The target was an XRE family transcriptional regulator from Bacillota.

Target sequence: MIHINVERIRQARGVTKTHMAKKLNLSLQGYRHIASGSVRLDAERLKVIGLILNVNPSTFFDDKLTELVIKEIDSIGSNDSVGQPNKNKKRKPGEG

Starting binder: SVSRKDLERKISMYLRDEDGDEVEKEIFRAVDELGISRRELKRLLMKDLISMGVDEDMARMQAEEFWDYYEKWKAAEAAAQ

Co-folded model of the target and the binder:
């Protein structure tokens, strides 16, 4: 649940797992296990993740607030008229 | 049916690719099937990590971390049987 919301916001912000790992002082594999939920997220890591993704950590606990944040991020990306014509890669936060 | 060369290729993908987590379980199965020792797997991982510019101490820590994930996976597989 929480890790899913973290991953959704990470994807919406266009931040790579590699970048997350670097900022958290984790190996890429270490972050992957957090992202999948096989390693539990503690409060200290959630605080840092919130800083990296520029959201209040409480967001990750609230599915609706997470959705609102994602919509806001996607709206800003769509609204950027400067450079907008280029094919950007911005996919839905969806597995597969 | 997994070869040593296939294992090495998957390790390279795992350590370098953004979506390399997709091959993690394939690596675990190959380690199990080929009977790769902890020492040998650590050596394979560290070789790639050092070539990527990871310093030796960090490469050692990451290789040991990977072994811990493999052991966890192995225990989970046994419990599911």

All structures and effects on binding described here came from computation, with none measured in the laboratory.

The first round made two substitutions in the binder's fourth helix, Glu65Lys and Phe66Met. Glu65 had hydrogen-bonded to target Ser27 and Gln29, and both old residues had packed against Gln29. With this pair, the predicted association with the target deteriorated sharply. No reliable bound arrangement emerged, and the starting design remained the incumbent, the best design so far. Losing a hydrogen-bond acceptor and an aromatic ring around the same glutamine may have been responsible, but their effects could not be separated.

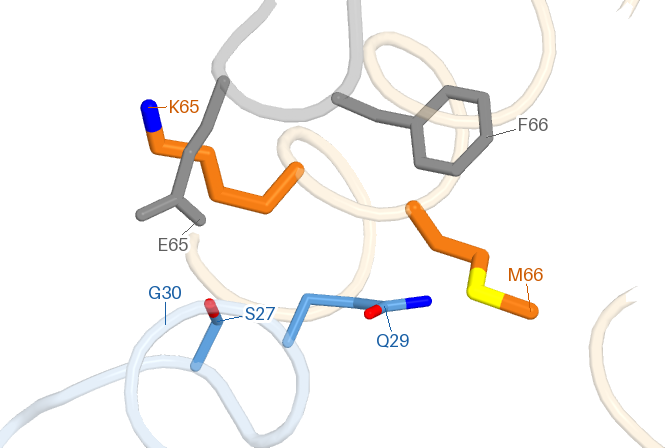
Glu65Lys and Phe66Met near target Ser27, Gln29 and Gly30, with old side chains in gray, new ones in orange and target residues in blue. The close-ups each come from a single predicted structure, whose polar contacts are dashed; the text counts only contacts that most of the models share.

Round two introduced Glu18Asp in the binder loop following the first helix. Glu18 had rested against target Thr16 and Lys17, hydrogen-bonding to Thr18 and to the backbone of Lys17 and Thr18. The predicted outcome for binding was an improvement, and the variant became the incumbent. Aspartate kept all these contacts, while binder Tyr14 gained packing against target Arg32. Being one methylene shorter, aspartate perhaps held the same bonds with less flexibility to surrender on binding.

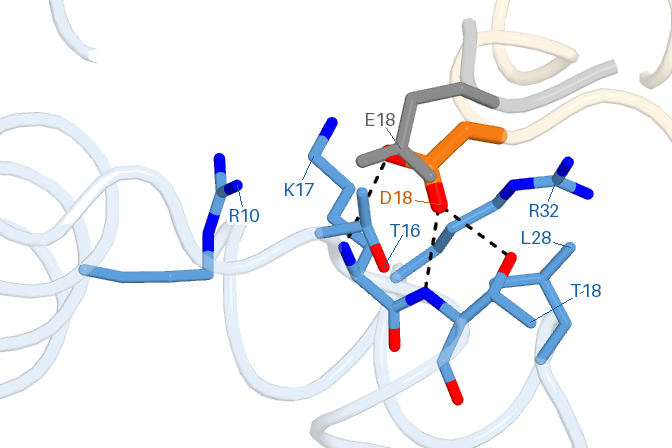
Glu18Asp with target Thr16, Lys17, Thr18 and Arg32.

Round three tested Glu65Lys alone, replacing the glutamate bonded to target Ser27 and Gln29. As far as predicted binding went, the substitution was detrimental, and it was dropped. Lys65 merely packed against Ser27, and the binder shifted, its Tyr14 moving from target Gln29 to Leu28. A lysine side chain cannot accept hydrogen bonds as a carboxylate does, which probably explained the loss of anchoring.

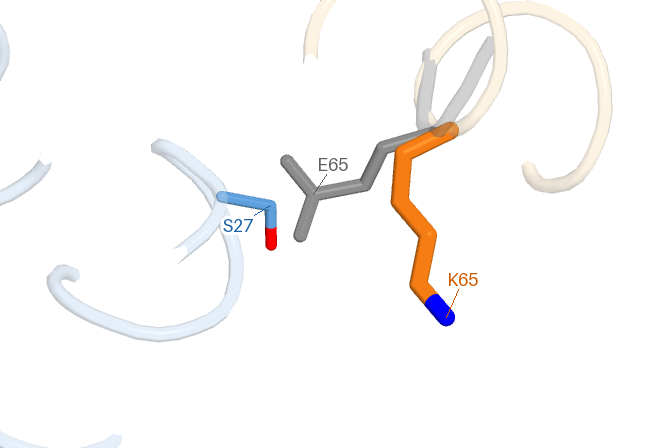
Glu65Lys beside target Ser27, with the old binder laid onto the new pose.

In round four, Tyr69Val replaced a ring on the fourth helix that had packed against target Gln29 and His33. With valine there, the modelled association weakened greatly, and the incumbent stood. The variant could not be placed on the target with confidence. Valine is short and branches close to the backbone, so it may have failed to reach Gln29 while also suiting the helix poorly.

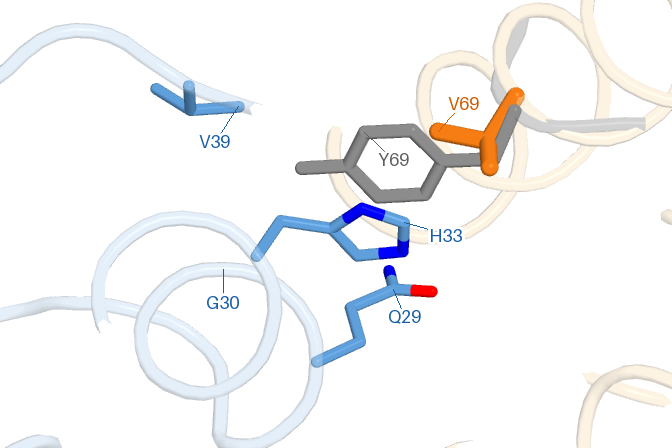
Tyr69Val near target Gln29, His33 and Val39, with the variant laid onto the earlier pose.

Round five made the substitution Tyr14Phe in the first helix. Tyr14 had packed against target Gln29 and Arg32, hydrogen-bonded to Gln29, and formed a backbone hydrogen bond with Arg32. The computed result was a steep decline in binding, and tyrosine was retained. No dependable pose was found. Since phenylalanine lacks only the hydroxyl, that polar group appeared to matter in a way the ring alone could not supply.

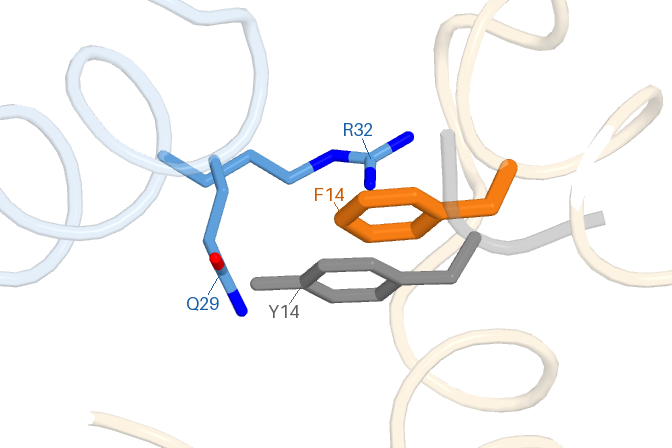
Tyr14Phe with target Gln29 and Arg32.

Round six combined Gly20Ala and Asp21Phe in the second helix. Gly20 had only grazed target Arg32, whereas Asp21 had packed against it and formed salt bridges with both Lys17 and Arg32. For predicted binding, the pair was highly detrimental and was discarded. The model gave no trustworthy complex. Putting a bulky, uncharged ring between two positive side chains was a plausible cause, although the added methyl at position 20 could also have contributed.

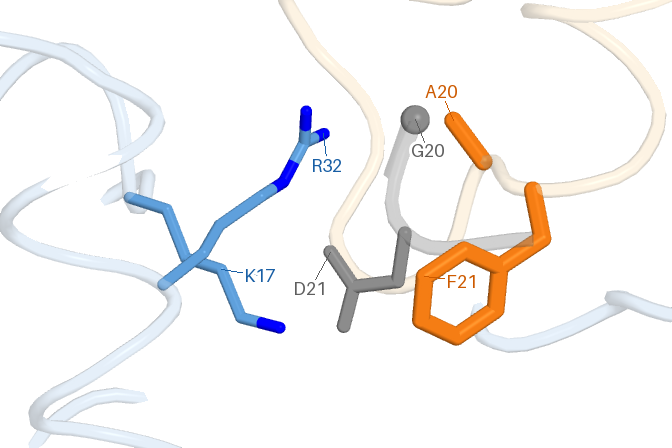
Asp21Phe and Gly20Ala with target Lys17 and Arg32.

Round seven paired Arg16Met, at the end of the first helix, with Asp19Trp in the loop. Arg16 had made no consistent contact, while Asp19 had formed a salt bridge with target Lys17. With these substitutions, the association was predicted to deteriorate severely, so neither was kept. The binder's placement became uncertain. Tryptophan removed a complementary charge and added considerable bulk, making it the likelier culprit, though it was not tested alone.

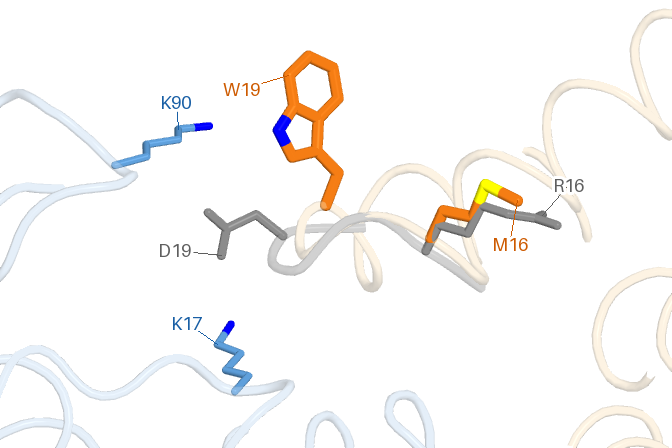
Asp19Trp and Arg16Met with target Lys17 and Lys90, with the variant laid onto the earlier pose.

Round eight brought Asp18Val and Tyr69Leu. Asp18 had packed and hydrogen-bonded along target Thr16 to Thr18, and Tyr69 had lain against target Gln29 and His33. The predicted effect on binding was an improvement, and both substitutions passed into the new incumbent.

The binder settled into a different pose. Val18 packed against target Gln11 and Gly14 and made a backbone hydrogen bond with Arg10, while Leu69 kept the contact with target Gln29. Binder Tyr14 now packed on target Leu28 and hydrogen-bonded to Arg32, and binder Leu15 gained a backbone hydrogen bond with target Thr18. A compact nonpolar residue apparently suited the loop's new site, and leucine may have offered the reach that valine lacked at position 69. Neither substitution could be credited alone.

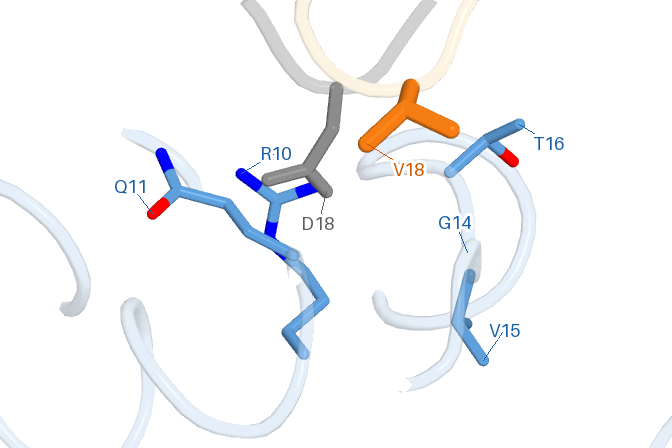
Asp18Val near target Arg10, Gln11 and Gly14, with the old binder laid onto the new pose.

Round nine introduced Arg16Glu and Gln62Asn. Arg16 had only brushed target Thr16, while Gln62, on the fourth helix, had packed against target Ser27 and Leu28 and hydrogen-bonded to the Leu28 backbone. In terms of predicted binding, the pair was strongly beneficial, and this variant became the incumbent. Glu16 still scarcely touched the target, and Asn62 kept the hydrogen bond and the Ser27 contact but no longer packed on Leu28. These contacts did not explain the gain. The charge reversal may have suited a target face bearing Arg10, Lys17 and Arg32, or the shorter amide may have fitted more neatly.

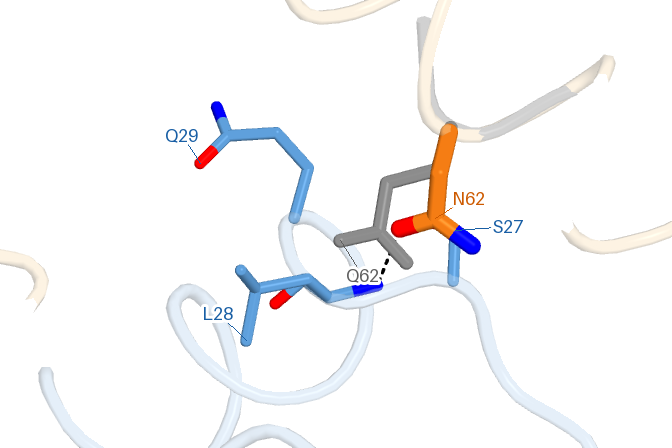
Gln62Asn with target Ser27, Leu28 and Gln29.

In round ten, Asp17His altered a loop residue that had made only glancing contact with target Thr16. With histidine, the modelled association seemed to hold, and the incumbent was left in place. His17 packed against Lys89, near the target's C-terminus. That contact brought no evident benefit, and the aspartate's charge appeared dispensable.

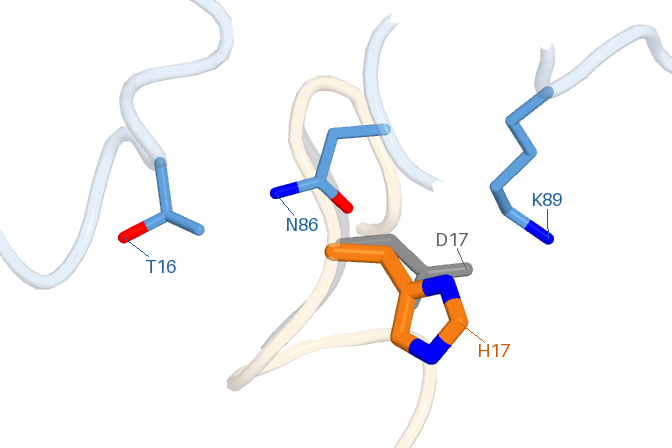
Asp17His near target Thr16, Asn86 and Lys89, with the old binder laid onto the new pose.

Round eleven made the substitutions Glu16Lys and Glu24Lys. Glu16 had lain at the fringe of target Thr16, and Glu24, on the second helix, had formed a salt bridge with target Arg32. The predicted outcome was a large decline in binding, and both were rejected. No convincing complex was obtained. Reversing both charges removed the salt bridge partner and probably introduced repulsion from the basic target surface, although the share of each was unknown.

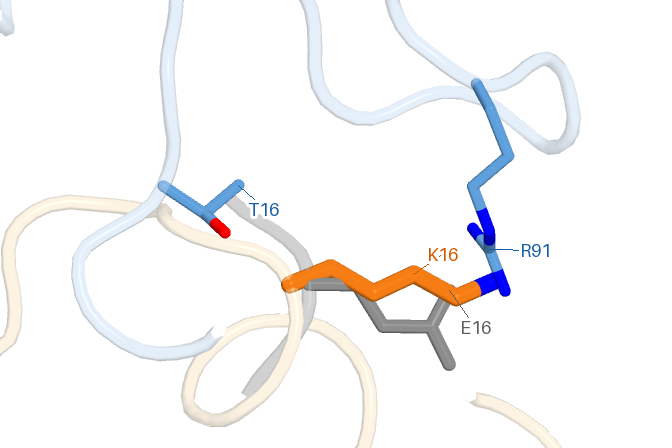
Glu16Lys near target Thr16 and Arg91, with the variant laid onto the earlier pose.

Round twelve tried Val18Met, replacing the residue that packed on target Gln11 and Gly14 and made a backbone hydrogen bond with Arg10. For computed binding, this was very detrimental, and valine stayed. Met18 kept the packing but lost the hydrogen bond. Binder Asp19 also stopped packing on target Gln11, as did binder Asp21 on target Lys17 and Arg32. The longer side chain probably displaced the loop and so disturbed its neighbors.

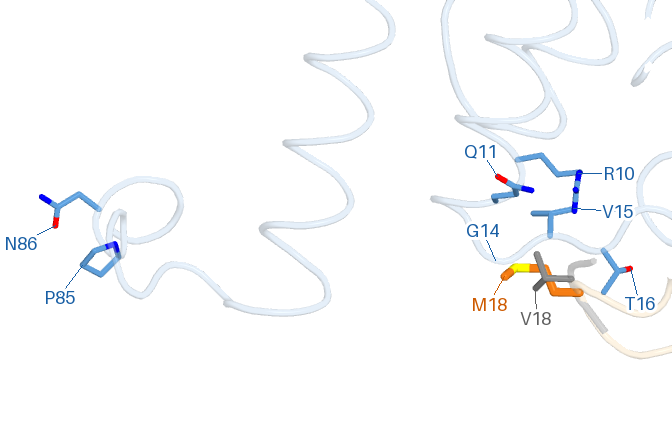
Val18Met with target Arg10, Gln11 and Gly14.

Round thirteen combined Glu16Phe with Asp21Ala. Glu16 had hardly met target Thr16, but Asp21 had packed against target Lys17 and Arg32 and formed salt bridges with both. With this pair, the predicted association deteriorated greatly, and the incumbent was unchanged. The pose could not be assigned reliably. Alanine added no bulk, so this result and that of round six together pointed toward a need for the carboxylate, though each involved a second substitution.

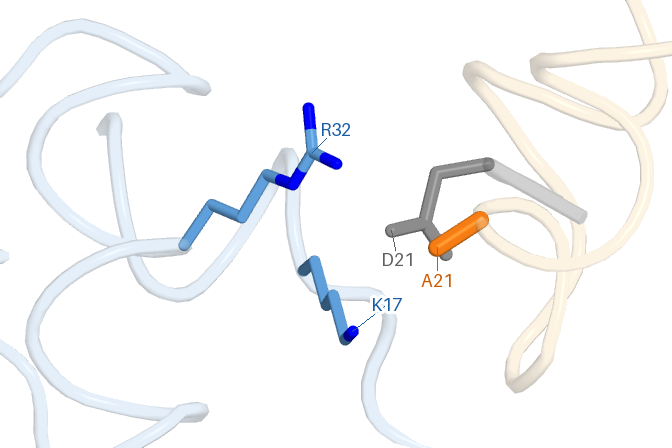
Asp21Ala with target Lys17 and Arg32.

Round fourteen placed Asp17Pro in the loop, where aspartate had just skimmed target Thr16. The modelled consequence was a severe decline in binding, and proline was not adopted. No well-defined bound pose remained. Because histidine had been tolerated, the cause was more likely conformational than electrostatic. Proline restricts the backbone and lacks an amide hydrogen, and may have distorted the loop that presented binder Val18 and Asp19.

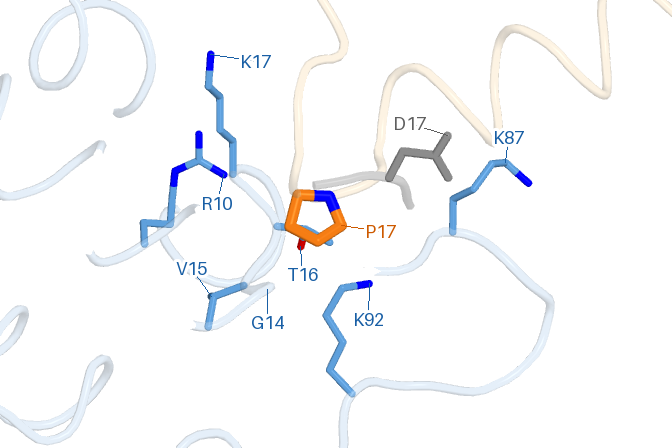
Asp17Pro near target Gly14, Val15, Thr16 and Lys17, with the variant laid onto the earlier pose.

Round fifteen joined Tyr14Phe to Met61Lys. Tyr14 had by then been packing on target Leu28 and hydrogen-bonding to Arg32, while Met61, on the fourth helix, had packed on target Ser27. As far as predicted binding went, the pair was detrimental and was set aside. Both new residues kept their packing, but the hydrogen bond to Arg32 disappeared. Binder Asp19 lost its salt bridge to target Arg10 and its packing on Gln11, along with an unfavorable approach to Glu7. The missing hydroxyl was again a likely factor, although the lysine could have played a part.

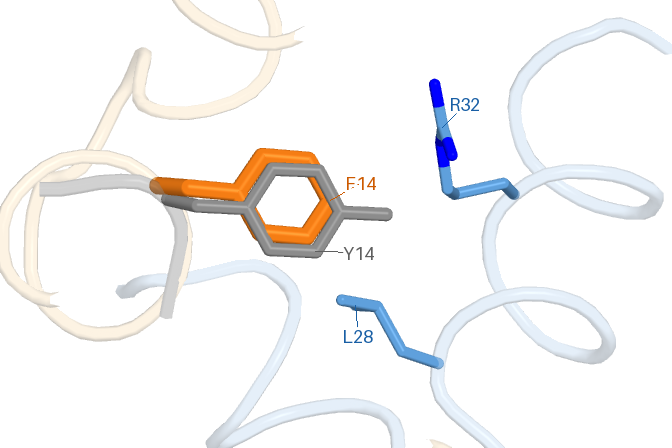
Tyr14Phe with target Leu28 and Arg32.

In round sixteen, Val18Glu restored the starting residue where valine had been contacting target Arg10, Gln11 and Gly14. With glutamate back, the computed association worsened drastically, and the incumbent stood. The binder had no clear placement on the target. Aspartate had earlier outperformed glutamate, and valine had outperformed methionine, so the position seemed to prefer short side chains in either pose.

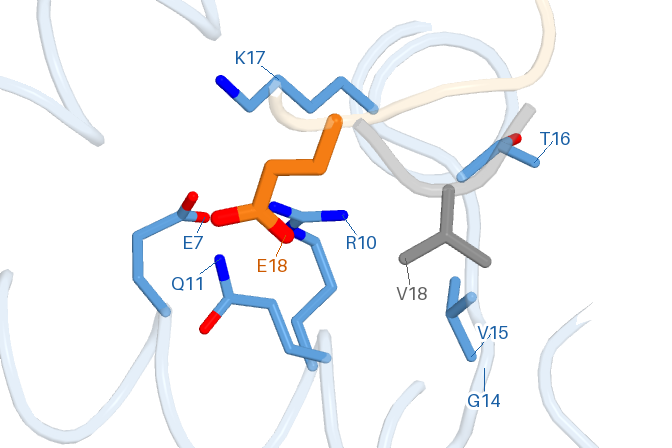
Val18Glu near target Glu7, Arg10, Gln11 and Gly14, with the variant laid onto the earlier pose.

Round seventeen made two conservative substitutions, Glu16Gln and Asp21Glu. Glu16 had only grazed target Thr16, while Asp21 had packed and formed salt bridges with target Lys17 and Arg32. The predicted result was a decline in binding, and neither was carried forward. Gln16 remained peripheral, and Glu21 kept the salt bridges but lost the packing on Arg32. The longer acid may have fitted less closely, or neutralizing position 16 may have reduced the attraction to the target.

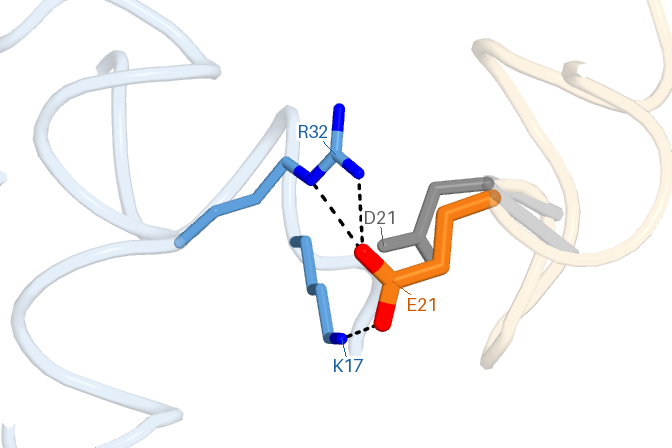
Asp21Glu with target Lys17 and Arg32.

Round eighteen introduced Glu24Trp and Met58Ile. Glu24 had formed a salt bridge with target Arg32, and Met58, on the fourth helix, had packed against target Leu26 and Ser27. For modelled binding, the combination was strongly detrimental and was discarded. Both replacements made only faint contact with those partners. Binder Tyr14 also lost its hydrogen bond to target Arg32, and binder Met52 its backbone hydrogen bond with target Lys22. Glu24 may have helped to position Arg32, and isoleucine may have lacked methionine's reach, but the effects were not isolated.

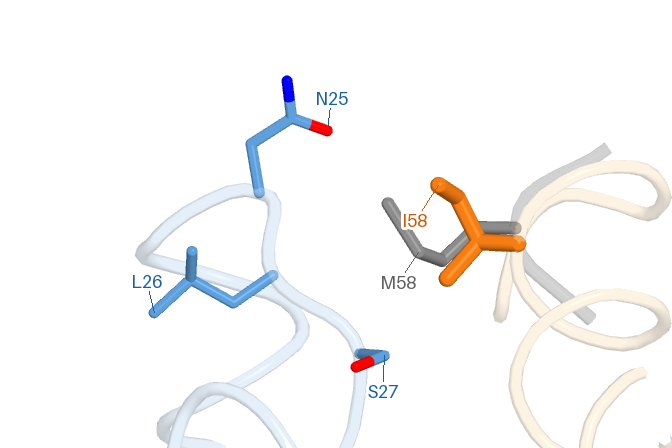
Met58Ile with target Asn25, Leu26 and Ser27.

The best design overall was that of round nine, which was predicted to bind far better than the starting binder and had a confidently modelled interface. It differed from the start by Arg16Glu, Glu18Val, Gln62Asn and Tyr69Leu.

Final binder: SVSRKDLERKISMYLEDVDGDEVEKEIFRAVDELGISRRELKRLLMKDLISMGVDEDMARMNAEEFWDLYEKWKAAEAAAQ

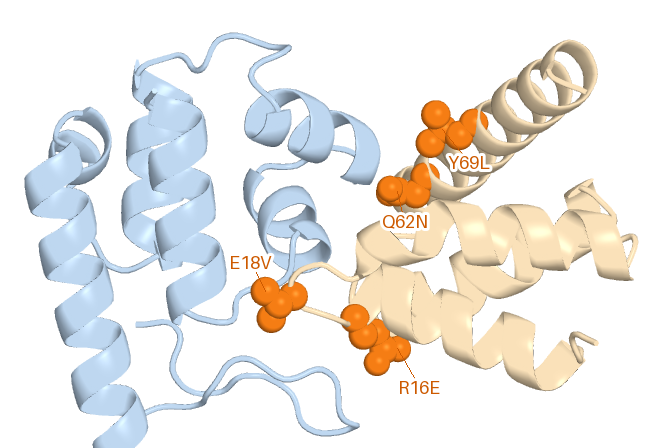
The whole final complex, with the target in pale blue, the binder in pale orange and the side chains that differ from the start as orange spheres.

For this target, the predictions favored acidic binder residues facing its basic side chains: Asp19 at target Arg10, Asp21 between Lys17 and Arg32, and Glu24 at Arg32. An acid at binder position 16 was also associated with better predicted binding, though that evidence came only from paired substitutions. Position 14 called for tyrosine, with a ring to pack on target Leu28 and a hydroxyl for hydrogen bonding. Position 18 called for a short side chain, with valine fitting against target Gln11 and Gly14.

Along target Leu26 to Gln29, the favored design used binder Met58, Met61 and Leu69 for packing and Asn62 and Glu65 for hydrogen bonds. Binder Leu15 and Met52 added backbone hydrogen bonds with target Thr18 and Lys22, respectively. The predictions argued against proline at binder position 17, long side chains at 18, phenylalanine at 14, lysine at 65 and valine at 69, and, less directly, against removing the acids at 19, 21 and 24.